Biochemist: The target is a PIN domain-containing protein, with this sequence: MIILDTSSVLAIARGHRKLLRVADNAAASPFRHLLVPALCLMQAEITDAGSGMSALALPGIDIEPLDTVSSVAVATMVRDGLGGPDVCHALYASLPSPQRPQTDLILTDREDDYPPGTVTVDIDDDRLDD

The starting binder is a nanobody: EVQLLESGGGLVQPGGSLRLSCAASGFTISSKYMSWVRQAPGKGPEWVSGIMSVRDATYYAASVKGRFTISRDNSKNTLYLQMNSLRAEDTAVYYCARLGKSGKVADAYPRGQGTLVTVSS

Modelled complex:
């Protein structure tokens, strides 16, 4: 799984070519899925109306929902000062779980918004061309 | 009132092991993102490892992954760093800290006096 945060959603909606290629490849592959945390979708829609829905129109992009458990976990992270609700929902989505036992990668144009140790890749990183 | 006290440093040979401890008082570490940061002589601070309150998720700098293990004992309000396969480049003063999203040590709250680890070279 690869996590698309608020900045990635906005970038896709604005025609970011490298991310559009990543989304295209994910749609063609059973092994690569892109996941938008619900609070990142919300923040993208607040910032630029229609941006989140434009990204979700692409095949291979799904939502990580916010539920009771994740709401409380995200709130804990926000109180600890790890970031706003969208950043912390992306952090939460990246954590290992019974369904996804690996730490998931976050694609972002703002790696500095995440605590040290978080697995992030810049949306302009050359590794995305592979 | 809020205090962090690092201990367990010392002189070891390359390939050796040490276990660092950080006793916290005045706040509860189980609800915080706690980190180990090190500062080698003449260099800026380097983040080493962190542990989140959520799911006790752990993170490591590439330079220590596979050799170091962060953990905590909530009943003792104490953070640990198990350091194995030590190398000369691990020589530094080690601090525990609460770091926020900036990752900057200056934003940490609070920092103790640190504990010196010297790996003989």
């Amino acid at each position: 799984m690869i996590i698309l945060d608020t900045s990635s959603v906005l970038a896709i909606a604005r025609g970011h070519r490298k991310l559009l290629r990543v989304a295209d490849n994910a749609a063609a592959s059973p092994f690569r899925h892109l996941l938008v945390p619900a609070l990142c979708l919300m923040q993208a829609e607040i910032t630029d109306a229609g941006s989140g829905m434009s990204a979700l129109a692409l095949p291979g992009i799904d939502i990580e929902p916010l539920d009771t458990v994740s709401s409380v976990a995200v709130a804990t992270m926000v109180r600890d000062g790890l970031g706003g609700p969208d950043v912390c929902h992306a952090l939460y989505a990246s954590l290992p779980s019974p369904q996804r036992p690996q730490t998931d990668l976050i694609l972002t144009d703002r790696e500095d918004d995440y605590p040290p140790g978080t697995v992030t890749v810049d949306i302009d990183d050359d590794r995305l061309d592979d | 009132e809020v205090q962090l006290l690092e201990s367990g440093g010392g002189l070891v040979q390359p390939g050796g092991s040490l276990r660092l401890s950080c006793a916290a008082s005045g706040f509860t570490i189980s609800s915080k993102y706690m980190s180990w940061v090190r500062q080698a002589p003449g260099k800026g601070p380097e983040w080493v490892s962190g542990i989140m309150s959520v799911r006790d998720a752990t993170y490591y700098a590439a330079s220590v992954k596979g050799r170091f293990t962060i953990s905590r004992d909530n009943s003792k309000n104490t953070l640990y760093l198990q350091m194995n396969s030590l190398r000369a480049e691990d020589t530094a003063v080690y601090y525990c800290a609460r770091l926020g999203k900036s990752g900057k040590v200056a934003d940490a709250y609070p920092r103790g006096q640190g504990t010196l680890v010297t790996v003989s070279s």

Where is the site?

Structural biologist: It spans helical target residues, including Met77, Asp80, Tyr92 and the acidic Glu111 to Asp113, loops bearing Leu82, Leu95 and Tyr114 to Thr118, and Thr120 on a strand. Both chains are numbered sequentially, without an antibody scheme. All structures and binding effects here are computed, not observed.

Biochemist: What comes of changing the binder's lysine 32 to arginine, tyrosine 33 to asparagine and glycine 103 to histidine?

Structural biologist: The first two sit in CDR1 and the third in CDR3, with unknown contacts because the starting design has no reliable placement. The variant scores below the parent, meaning the best design so far. It cannot be placed either, so the cause is unclear.

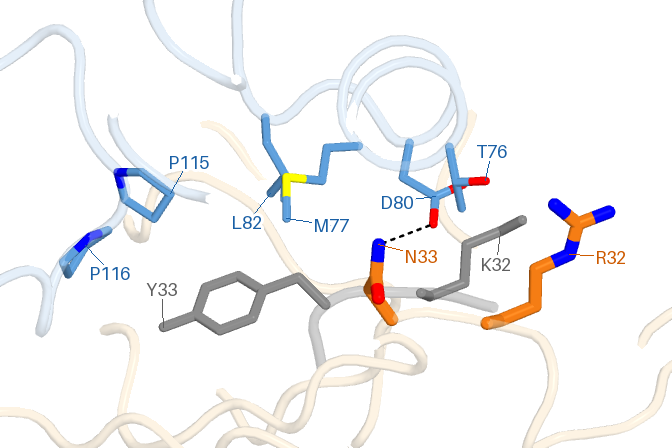
Tyrosine 33 to asparagine and lysine 32 to arginine near target Asp80, Leu82 and Pro115, with old side chains gray, new ones orange and target residues blue. Only one of the repeated predictions is pictured each time, with dashes for its possible hydrogen bonds; only those that persist from model to model count as bonds in the text.

Biochemist: And lysine 101 to threonine?

Structural biologist: This CDR3 lysine has no assignable partners, and the variant is predicted to bind more weakly. Its pose stays uncertain, though losing a positive charge may matter against an acidic site.

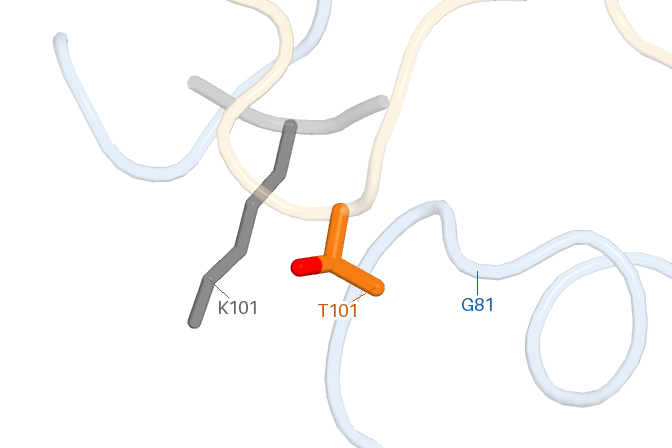
Lysine 101 to threonine, with target Gly81.

Biochemist: What about lysine 101 to glycine?

Structural biologist: Removing that side chain altogether is computed to be unfavorable. No dependable pose emerges; lost charge or added flexibility could contribute.

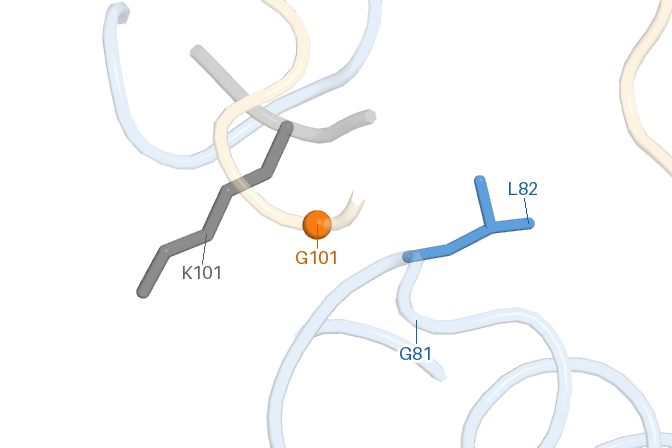
Lysine 101 to glycine, with target Gly81 and Leu82.

Biochemist: How about methionine 52 to valine, tyrosine 59 to tryptophan and arginine 98 to tyrosine?

Structural biologist: Met52 and Tyr59 lie in CDR2 and Arg98 in CDR3, their contacts unresolved. The combination is predicted to destabilize the complex. Without a trustworthy structure, no single replacement can be blamed.

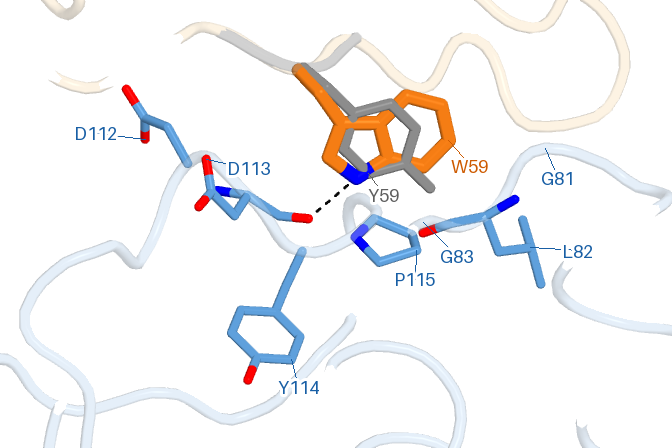
Tyrosine 59 to tryptophan, with target Leu82, Asp113 and Tyr114.

Biochemist: And methionine 52 to isoleucine alone?

Structural biologist: Met52's partners are still unknown, and this variant scores below the parent. A branched side chain may fit less readily than flexible methionine, but the pose is too uncertain to tell.

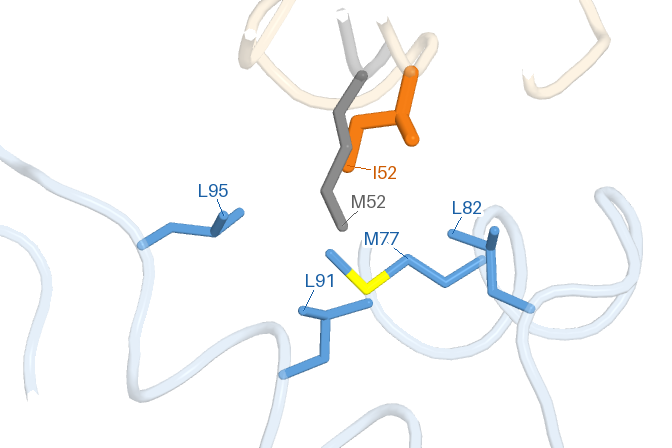
Methionine 52 to isoleucine, with target Met77, Leu82 and Leu91.

Biochemist: What does lysine 101 to arginine do?

Structural biologist: With the lysine's contacts again undefined, the variant scores about level with the parent, which is retained. Arginine has no reliable placement either, but the threonine and glycine results suggest this position prefers a long, positive side chain.

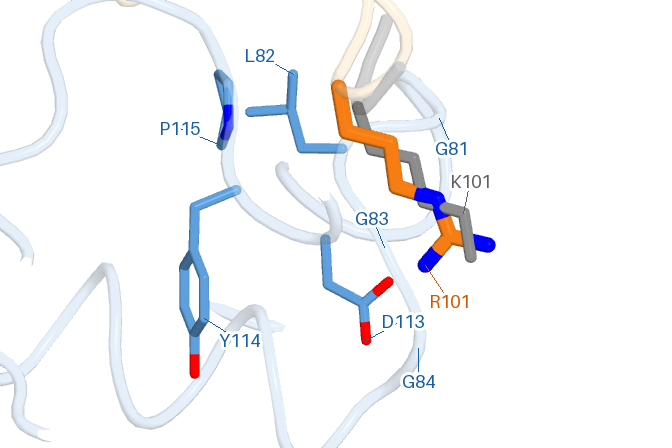
Lysine 101 to arginine, with target Leu82, Asp113 and Tyr114.

Biochemist: And glycine 100 to arginine?

Structural biologist: Gly100, in CDR3, has no side chain and no known partner. The variant is predicted to bind far more tightly and becomes the parent. It has a credible pose, with Arg100 lying against target Asp80 and Leu82 and hydrogen-bonding to the Asp80 backbone. The added reach, and perhaps a stiffer loop, may settle the binder.

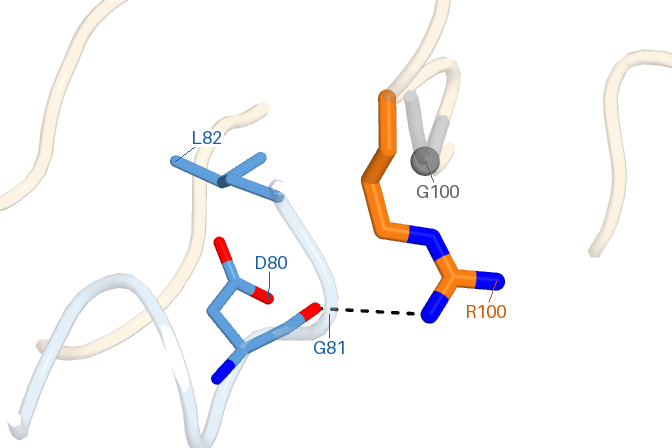
Glycine 100 to arginine, with target Asp80, Gly81 and Leu82.

Biochemist: What about serine 102 to tyrosine?

Structural biologist: Ser102, in CDR3, rests on target Pro116. Its hydroxyl hydrogen-bonds to the target backbone at Glu111 and Tyr114, and its backbone pairs with that of Asp112 and Tyr114. The replacement is computed to be unfavorable. Tyrosine only leans on target Asp113, while binder Met52, Arg100 and Lys101 also lose interactions. The rigid ring probably disrupts the close backbone pairing.

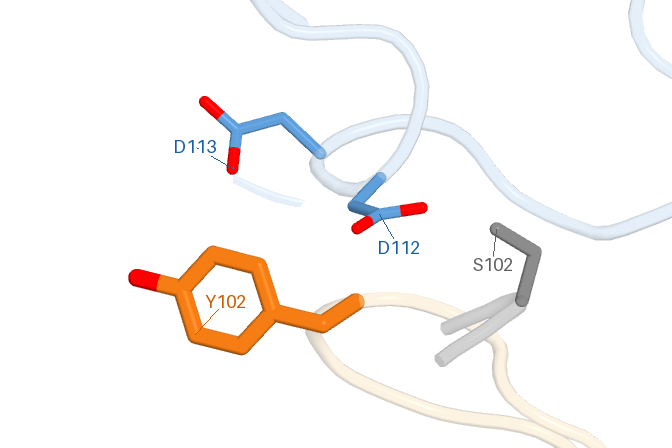
Serine 102 to tyrosine, with target Asp112 and Asp113.

Biochemist: And leucine 99 to alanine?

Structural biologist: Leu99, also in CDR3, sits against target Pro116. The replacement is predicted to stabilize the complex and is carried forward. Alanine only grazes the proline, but binder Val105 now meets it, so a smaller residue may let the loop repack. The gain comes despite binder Arg100 and Lys101 losing hydrogen bonds to the target backbone at Asp80 and Leu82.

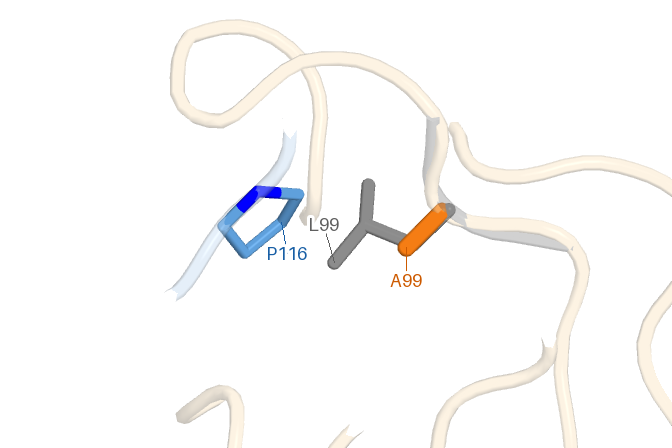
Leucine 99 to alanine, with target Pro116.

Biochemist: How does serine 102 to asparagine fare?

Structural biologist: Ser102 still holds its hydrogen bonds to target Glu111, Asp112 and Tyr114 in the parent. The variant is predicted to bind more weakly. Asparagine merely brushes Asp112, binder Gly103 loses its backbone bond to that residue, and Arg100 leaves target Leu82. Polarity alone seems insufficient to preserve the pairing.

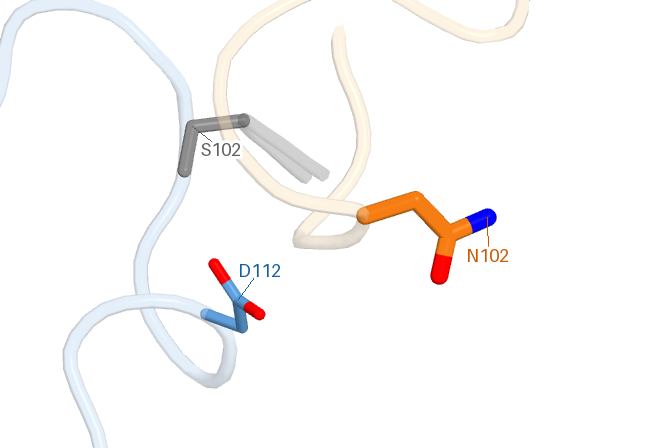
Serine 102 to asparagine, with target Asp112.

Biochemist: And valine 54 to leucine?

Structural biologist: Val54, in CDR2, nestles among target Ala73, Met77, Tyr92 and Leu95. The variant scores far below the parent and can no longer be placed reliably. Leucine branches farther from the backbone than valine, a shape that may not suit this hydrophobic patch.

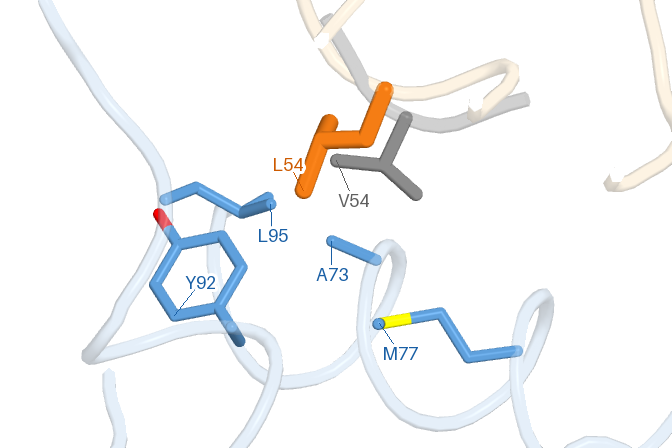
Valine 54 to leucine, with target Ala73, Met77, Tyr92 and Leu95.

Biochemist: What of serine 31 to aspartate, alanine 57 to histidine and serine 102 to lysine?

Structural biologist: Ser31 in CDR1 skims target Thr76 and Asp80, Ala57 in CDR2 just reaches Leu95, and Ser102 bonds to the target backbone as before. Together the replacements are computed to be favorable, giving a new parent.

Asp31 remains peripheral, while His57 lies against target Leu95 and Pro96. Lys102 keeps the backbone pairing, runs along target Asp112, Pro115, Pro116 and Thr118, and hydrogen-bonds to Thr120 and the Thr118 backbone. Binder Arg100 regains its bond to Asp80, though Val105 leaves Pro116. His57 and Lys102 are plausible contributors, but no variant isolates either.

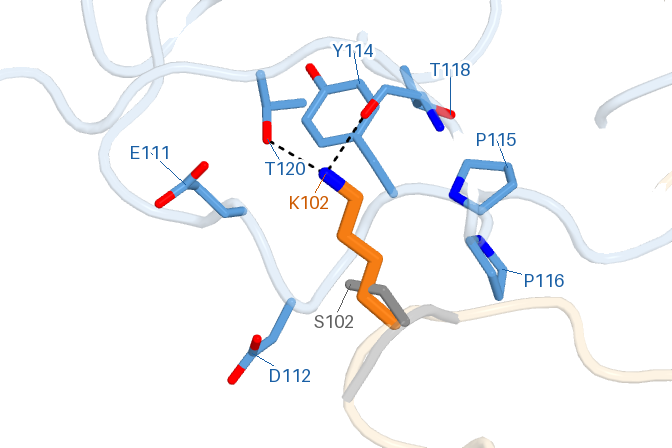
Serine 102 to lysine, with target Asp112, Tyr114, Thr118 and Thr120.

Biochemist: And valine 54 to isoleucine?

Structural biologist: Val54 still contacts target Ala73, Met77, Tyr92 and Leu95. Predicted binding is essentially unchanged, so the parent stays. Isoleucine keeps those partners, although binder Met52 loses touch with target Leu82. Unlike leucine, it shares valine's branching at the beta carbon, which may explain the tolerance.

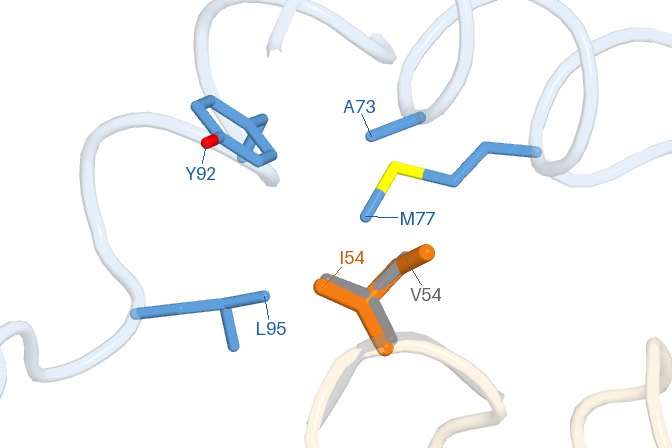
Valine 54 to isoleucine, with target Ala73, Met77, Tyr92 and Leu95.

Biochemist: What about arginine 55 to histidine, tyrosine 59 to tryptophan and lysine 102 to alanine?

Structural biologist: Arg55, in CDR2, lies against target Tyr92 and Ser97, hydrogen-bonding to Tyr92 and the Pro96 backbone. Tyr59 covers target Gly117 and Thr118, and Lys102 reaches from Asp112 to Thr120. This set is predicted to destabilize the complex greatly.

His55 finds no lasting partner, and Ala102 only grazes the target. Trp59 meets target Leu91, Leu95 and Gly117, but binder Met52 loses Leu91 and Arg100 its bond to Asp80. Losing polar anchors in both loops probably hurts, though the effects cannot be separated.

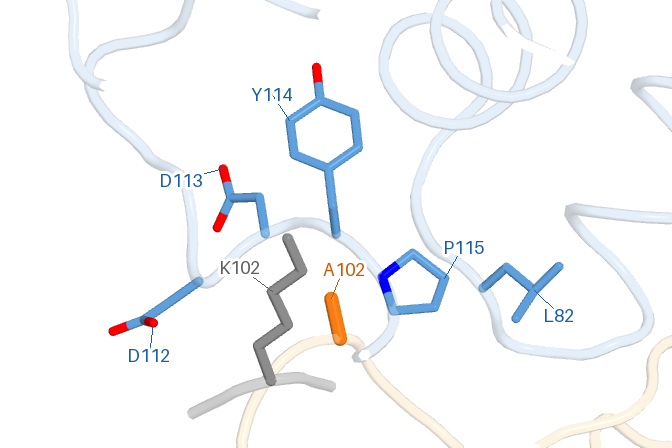
Lysine 102 to alanine, with target Asp112, Tyr114 and Pro115.

Biochemist: And methionine 52 to glutamate, histidine 57 to tryptophan and arginine 98 to lysine?

Structural biologist: Met52 touches target Met77, Leu82 and Leu91, and His57 touches Leu95 and Pro96. Arg98 forms a salt bridge with target Asp80 and hydrogen-bonds to its backbone. The variant is predicted to bind far more weakly and has no dependable pose. Putting a charge among hydrophobic residues is a plausible cause, but tryptophan's bulk or the lost guanidinium could also matter.

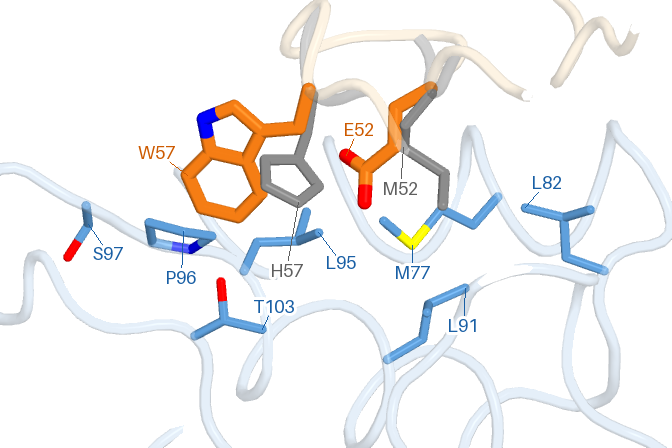
Histidine 57 to tryptophan and methionine 52 to glutamate, with target Met77, Leu91, Leu95 and Pro96.

Biochemist: Which design ranks highest overall?

Structural biologist: The one carrying Asp31, His57, Ala99, Arg100 and Lys102. It scores far above the start, with a confidently modelled interface, and reads: EVQLLESGGGLVQPGGSLRLSCAASGFTISDKYMSWVRQAPGKGPEWVSGIMSVRDHTYYAASVKGRFTISRDNSKNTLYLQMNSLRAEDTAVYYCARARKKGKVADAYPRGQGTLVTVSS

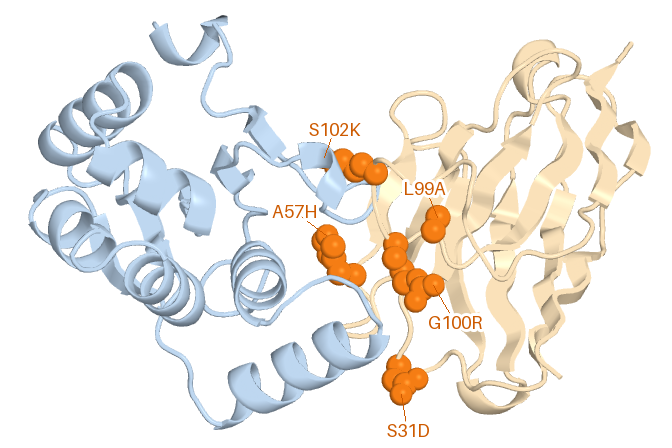
The whole final complex, with the target pale blue, the binder pale orange and side chains that differ from the start as orange spheres.

Biochemist: What does this target want from a binder?

Structural biologist: The predictions favor holding three regions. Against the target's hydrophobic surface around Met77, Leu91 and Leu95, they favor methionine at binder position 52 and beta-branched valine or isoleucine at 54, flanked by Arg55 and His57. Around target Asp80, they favor arginine at 100, alongside the binder's Arg98 salt bridge and packing from Lys32 and Tyr33.

Along target Asp112 to Thr120, they favor backbone pairing through binder positions 102 and 103, with lysine or serine at 102, a long positive residue at 101 and small alanine at 99. Binder Trp47 and Tyr59 supply aromatic cover around target Gly117.

They disfavor isoleucine at 52, leucine at 54, threonine or glycine at 101, and tyrosine or asparagine at 102. Glutamate at 52 and removing Arg55 or Arg98 also look risky, though that evidence comes only from combined replacements.